Q: The target is the PemK-like, MazF-like toxin of a type II toxin-antitoxin system from Halobacteria.

Target sequence: MSDHNFDHERGEVVWYPALFADYDRPFLIVSTDDHPFYRDEYVALSITTTDLEASIRIGEDDWVIGELPKESHVKPWNPAIVKADEILSVAGAVTTDLVDRAVDDLASICGRGPEYER

Starting minibinder: MSKKSKEARERRKKRKEEVKKVIREIRKNGDPITLDAIVDALMKNSDVFRDENDARASARVTVRQL

In silico complex, binder last:
């Protein structure tokens, strides 16, 4: 009967209410405990069942534990704020390599450093 | 479903069952359920996780799903 209140962590796939739909959507948490509102908020990337260009397929070996009902893809260009108290449930967790790839793709889309200064 | 996909799913099922087993053992001994206790027991008693990070992630997910 001890404390089971573990914080969410980078790499978890969570079910979350969609803003403009009557169904839940999965999100991949990508933020760490360096988030200024860690425990209350997370940065996450949306997940879709559609094989969109630039999306990252979550293969069977990309799951550490858990699963989603259908083959799913991370959308690195589609970050969102995930509120801890609105997370409905945890579907599973993926490998660090998959998260790193997704974050690298987001960073590449956003650009970095002096090459983008004018 | 390919043979590799079936094997991956079975590994994940086995990982979840190992976490549940460890939690039951900690409770049976009257010890508090903490993440560190679960992870330490998994790394000591099981070879289903490649490293501590995977064991930790699996413990977090499994506890929340219980």
């Amino acid at each position: 009967m001890s404390d089971h209140n573990f914080d969410h962590e980078r790499g978890e796939v969570v079910w979350y209410p969609a803003l403009f739909a009557d169904y839940d959507r999965p999100f991949l948490i990508v933020s760490t405990d360096d988030h200024p509102f860690y425990r209350d908020e997370y940065v996450a990337l949306s997940i879709t069942t559609t094989d969109l260009e630039a999306s990252i397929r979550i293969g069977e070996d990309d799951w550490v534990i858990g699963e989603l009902p259908k083959e799913s893809h991370v959308k690195p260009w589609n970050p969102a704020i995930v509120k801890a108290d609105e997370i409905l449930s945890v579907a599973g967790a993926v490998t660090t390599d998959l998260v790193d790839r997704a974050v690298d793709d987001l960073a590449s889309i956003c650009g970095r450093g002096p090459e983008y200064e004018r | 479903m390919s043979k590799k996909s079936k094997e991956a799913r079975e590994r994940r099922k086995k990982r979840k069952e190992e976490v549940k087993k460890v939690i039951r053992e900690i409770r049976k001994n009257g010890d508090p359920i903490t993440l560190d206790a679960i992870v330490d027991a998994l790394m000591k008693n099981s070879d289903v996780f490649r490293d501590e990070n995977d064991a930790r992630a699996s413990a977090r997910v499994t506890v929340r799903q219980l």

A: All structures and binding outcomes here are computed predictions, with no laboratory measurement behind them.

Q: The binder's Arg12, in helix 1, forms salt bridges with target Glu60 and Glu67, hydrogen-bonds to the backbone of Glu60 and Gly66, and lies against Trp63, Val64 and Ile65. Does Arg12Asn improve binding?

A: No, predicted binding is far worse. The mutant has no reliable placement on the target. Asparagine probably lacks the reach and charge to span this acidic site.

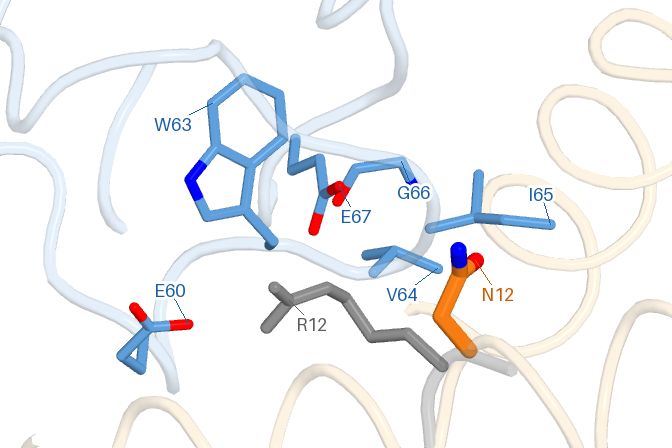
Arg12Asn overlaid on the earlier pose, with the old side chain gray, the new one orange, and target Glu60 and Trp63 through Glu67 blue. Each close-up shows one of several predicted models, with close polar atoms joined by dashes; the description keeps to bonds found in a majority of the models.

Q: The neighboring binder residue, Arg11, makes a salt bridge with target Asp61. Is Arg11Tyr tolerated without loss of affinity?

A: No, much of the predicted affinity is lost, and the binding arrangement becomes uncertain. A neutral aromatic ring presumably cannot replace the charge pair.

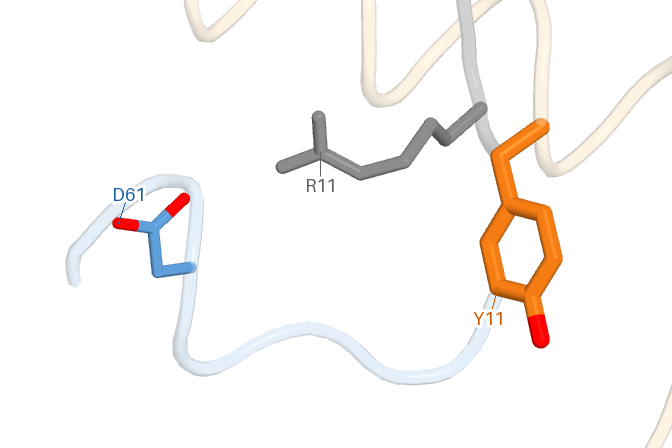
Arg11Tyr, shown with target Asp61.

Q: Ala57, in the binder's helix 3, only grazes target Ile65 and Ala93. Should Ala57Tyr be considered a downgrade?

A: Yes, a large predicted downgrade, with no trustworthy pose. There may be too little room here for a bulky ring.

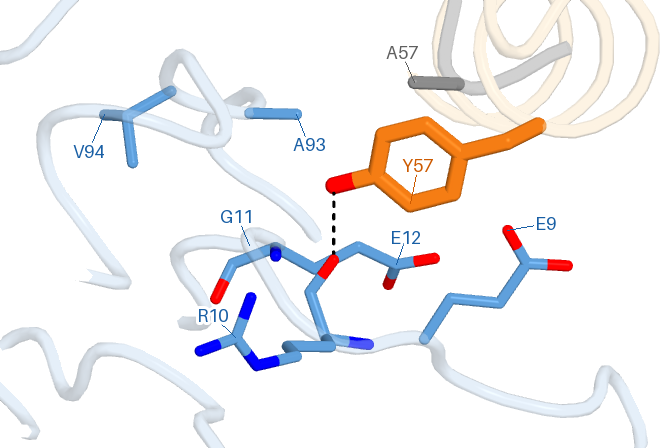
Ala57Tyr, with target Glu9 through Glu12, Ala93 and Val94.

Q: Val63, on the same helix, rests against target His4 and Phe6. Does the binder do better with Val63Leu?

A: No, it is expected to bind worse. Leu63 finds no lasting contact, and binder Leu35 loses target Phe6. Binder Arg60 gains a salt bridge to target Glu12 and binder Arg64 meets Phe6, but the longer leucine seems to upset the fit around that ring.

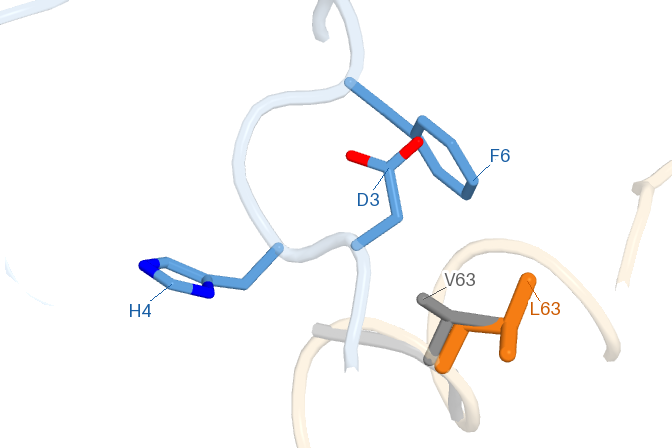
Val63Leu, with target Asp3, His4 and Phe6.

Q: Binder Ser58, also in helix 3, sits against target Ile65. Can the binder take Ser58Leu and keep its affinity?

A: No, computed affinity falls sharply, and no dependable pose emerges. Although Ile65 is hydrophobic, the gap beside it may admit only a small side chain.

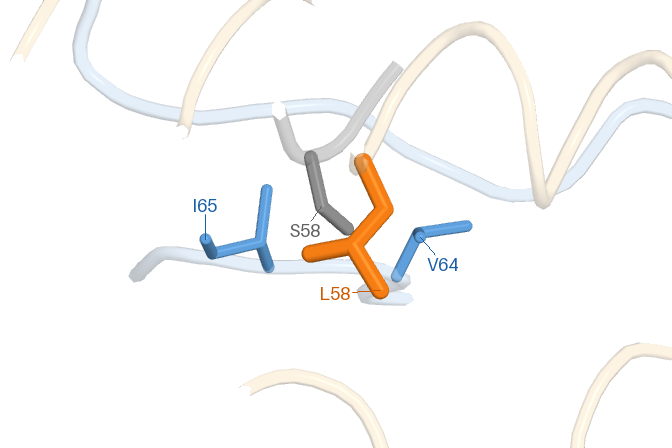
Ser58Leu, with target Val64 and Ile65.

Q: Near the end of helix 3, binder Arg64 hydrogen-bonds to target His8 and the Phe6 backbone, and touches His8 and Val90. Is Arg64Asn a downgrade?

A: No, it is a predicted upgrade, and this mutant becomes the template, the design on which changes are now made. Asn64 keeps the backbone hydrogen bond and settles against Phe6, leaving His8 and Val90. Elsewhere, binder Val61 gains target Glu12, while binder Lys16 loses target Ile65. A short amide may hold this loop with less cost in flexibility than a long arginine.

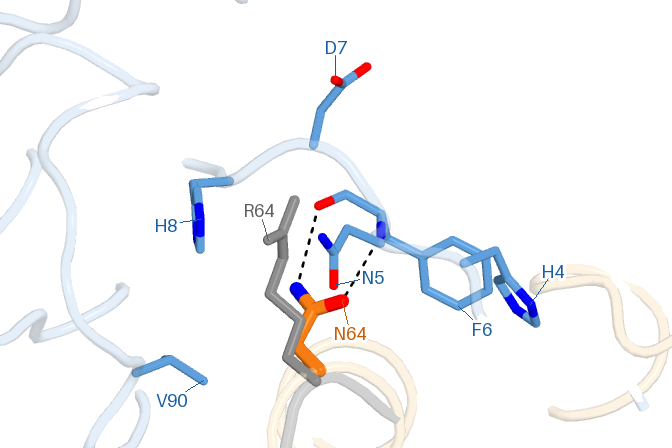
Arg64Asn, with target His4 through His8 and Val90.

Q: Binder Ser5, early in helix 1, touches target Glu60. Is binding better with Ser5Asp?

A: Yes, modelled binding is better, so the template now carries Ser5Asp and Arg64Asn. Asp5 still touches Glu60, and the contacts do not explain the gain, especially between two acids. Aspartate might stabilize the start of the helix or pair with the binder's nearby basic residues.

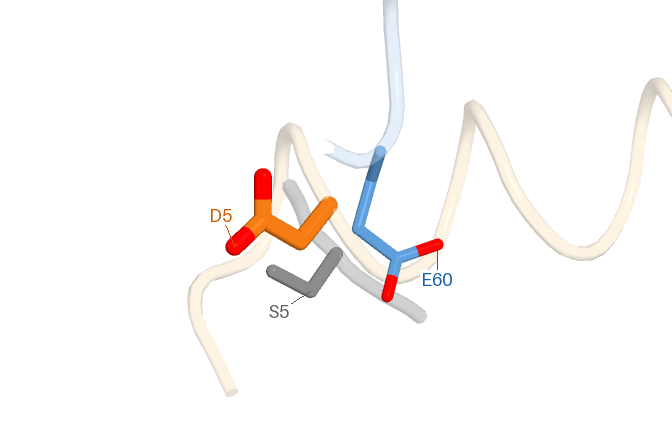
Ser5Asp, shown with target Glu60.

Q: Asp54, in the binder's helix 3, lies against target Val64. Is Asp54Leu tolerated?

A: No, predicted affinity drops below the template's. Leu54 still meets Val64, while target Ile65 regains binder Lys16 and loses binder Ser58. That exchange suggests a shift in seating that outweighs any hydrophobic benefit.

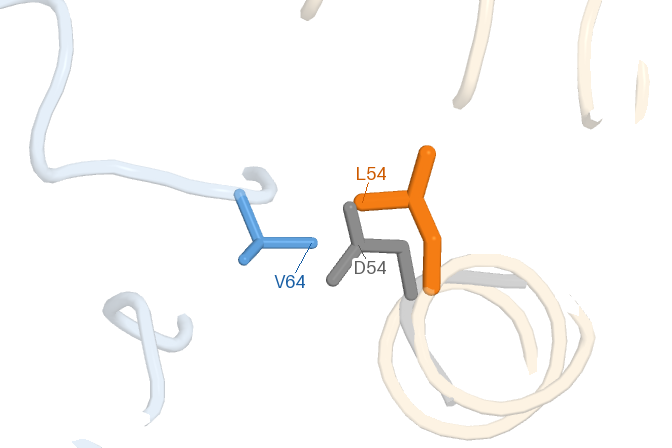
Asp54Leu, shown with target Val64.

Q: In the template, binder Arg12 still spans the target from Glu60 to Glu67. Would Arg12Lys count as a step down?

A: Yes, a large step down in predicted binding. Lys12 keeps the Glu60 salt bridge, the Gly66 backbone bond and the contacts with Trp63, Val64 and Ile65, and binder Lys16 returns to Ile65. However, the Glu67 salt bridge and Glu60 backbone bond disappear. Charge alone appears insufficient, since arginine's forked guanidinium group can engage partners over a wider span.

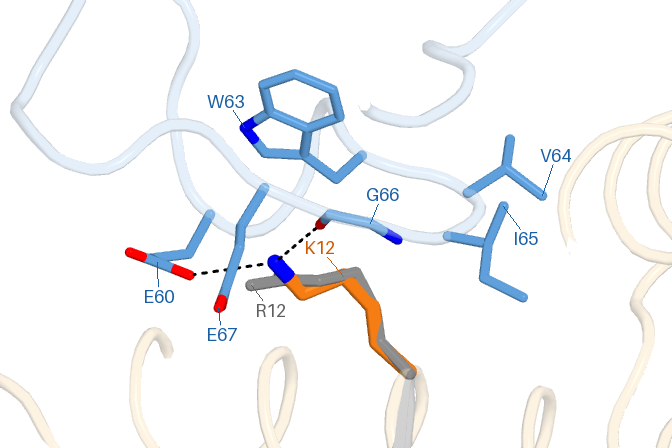
Arg12Lys, with target Glu60 and Trp63 through Glu67.

Q: Does Arg11His, replacing the binder arginine paired with target Asp61, bind better?

A: No, it is predicted to bind worse. His11 holds no consistent contact, although binder Arg15 gains a bond to the target's Trp63 backbone and binder Lys16 touches Ile65. Histidine is mostly uncharged, so, as with tyrosine, the missing salt bridge is a likely cause.

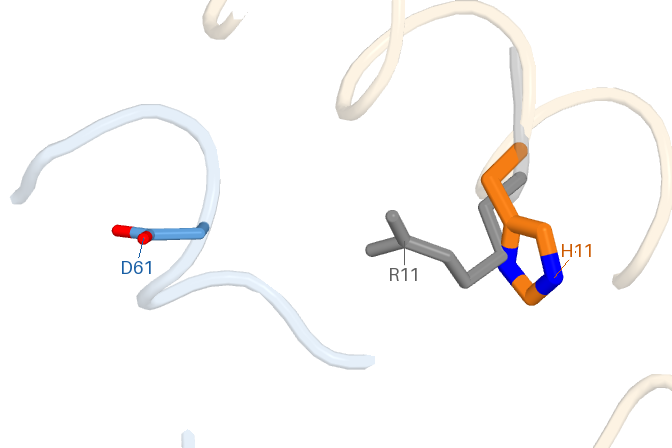
Arg11His, shown with target Asp61.

Q: Binder Asn53, in helix 3, has no persistent contact with the target. Does affinity survive Asn53Glu?

A: Yes, computed affinity is about unchanged, and the template keeps Asn53. Glu53 does not engage the target either, which is probably why the added charge matters little.

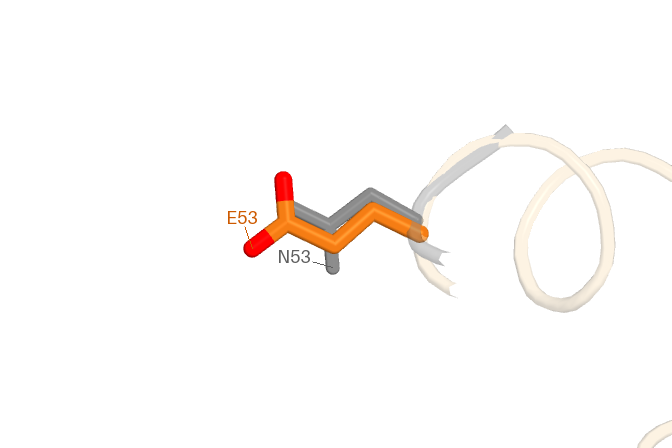
Asn53Glu, with no target residue near enough to draw.

Q: Arg60, in the template's helix 3, leans on target Phe6 and Glu9. Should Arg60Glu be regarded as a downgrade?

A: Yes, a severe one in the prediction, leaving the binder's position unresolved. Reversing the charge likely creates repulsion with target Glu9 and the nearby Asp7 and Glu12.

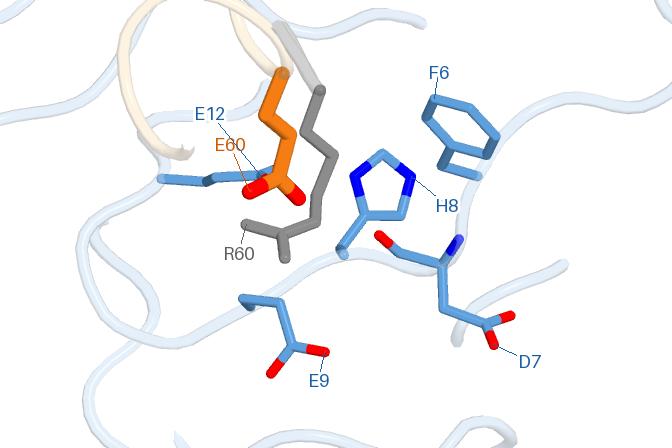
Arg60Glu overlaid on the earlier pose, with target Phe6 through Glu9 and Glu12.

Q: Arg12Ser puts a small polar residue where the binder's arginine bridges target Glu60 and Glu67. Does it bind better than the template?

A: No, modelled binding is worse. Ser12 retains only the Ile65 contact and the Gly66 backbone bond. Target Glu60 now touches binder Lys4, accepts a backbone hydrogen bond from binder Arg11, and lies close to the like charge of binder Asp5. Binder Arg60 also loses target Phe6. Losing arginine's network again seems costly. The rearrangement may soften the loss, but the contacts do not clearly explain why serine suffers less than lysine.

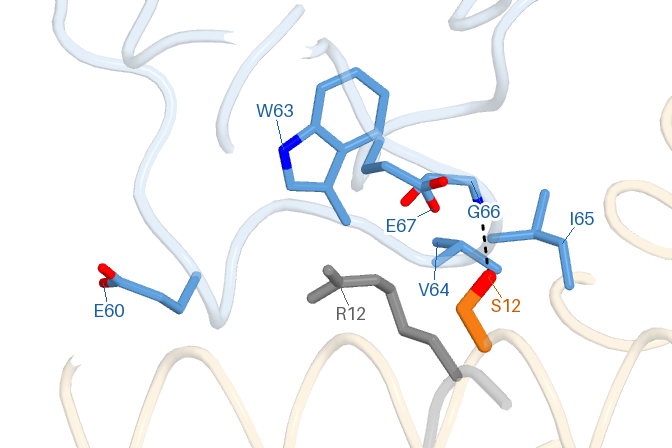
Arg12Ser, with target Glu60 and Trp63 through Glu67.

Q: At the tip of helix 3, binder Gln65 hydrogen-bonds to the backbone of target Val90 and Ala91. Is Gln65Met tolerated without weakening binding?

A: No, binding is expected to be much weaker. Met65 rests on Ala91 but makes neither hydrogen bond. Methionine is similar in size to glutamine, so the amide is probably what matters.

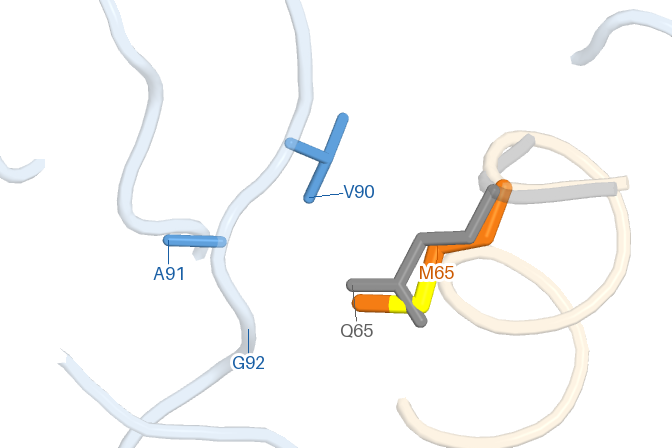
Gln65Met, with target Val90, Ala91 and Gly92.

Q: Binder Arg27, in helix 1, has no stable target partner. Is Arg27Trp a step down?

A: Yes, it is a predicted step down. Trp27 has no stable partner either, so the contacts offer no explanation. An effect on the binder's own fold or overall charge is possible.

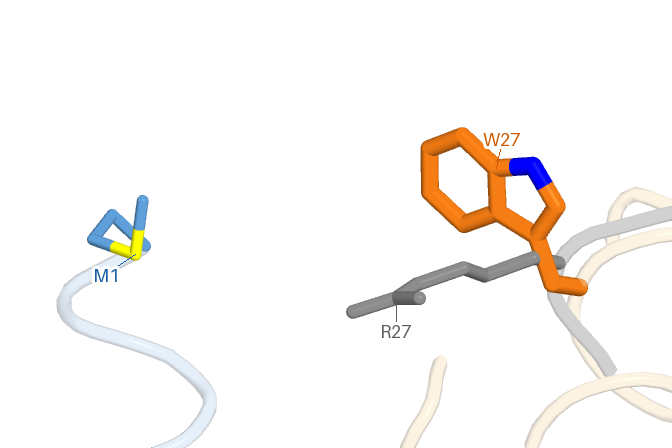
Arg27Trp, shown with target Met1.

Q: Does Gln65Ala, trimming the binder side chain that bonds to target Val90 and Ala91, improve binding?

A: No, predicted binding is far worse. Ala65 makes no sustained contact. Together with methionine, this suggests that the target's strand needs a hydrogen-bond donor long enough to reach its backbone.

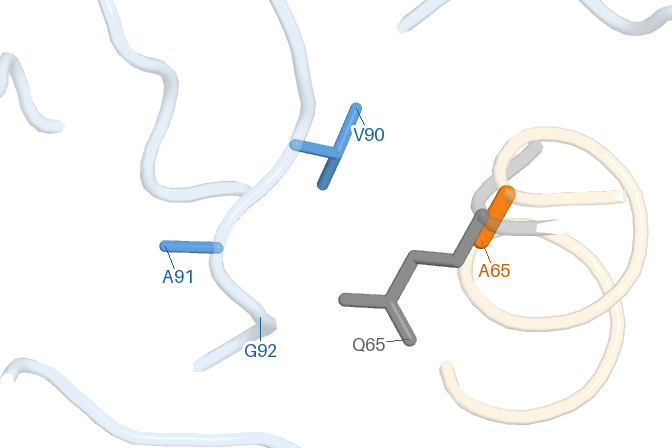
Gln65Ala, with target Val90, Ala91 and Gly92.

Q: Which design comes out best overall?

A: The template carrying Ser5Asp and Arg64Asn does. It is predicted to bind far better than the starting design, with a confidently modelled interface.

Final sequence: MSKKDKEARERRKKRKEEVKKVIREIRKNGDPITLDAIVDALMKNSDVFRDENDARASARVTVNQL

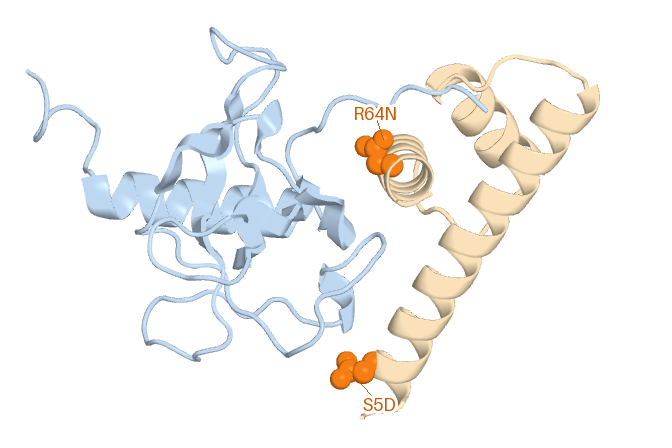
The whole final complex, with the target pale blue, the binder pale orange, and the Ser5Asp and Arg64Asn side chains as orange spheres.

Q: What does this target want from a binder?

A: On helix 1, the predictions favor long, positive side chains facing the target's stretch from Glu60 to Glu67. Binder Arg12 combines salt bridges, backbone bonds and packing, and binder Arg11 pairs with target Asp61. Binder Lys4, Ala8 and Arg15 also meet this stretch, though no mutant tests them. Aspartate is preferred to serine at binder position 5, for uncertain reasons.

On helix 3, they favor compact side chains and well-placed amides. Binder Asp54, Ala57 and Ser58 suit the space by target Val64 and Ile65, with binder Val61 packing alongside. Binder Arg60, Val63 and Asn64 gather around target Phe6, joined by Leu35 from helix 2, while the amides of Asn64 and Gln65 bond to the target's backbone.

The predictions argue against replacing binder Arg11 or Arg12, even with lysine at 12, and against an acid at 60, bulkier residues at 57, 58 or 63, leucine at 54, tryptophan at 27, or loss of the amide at 65.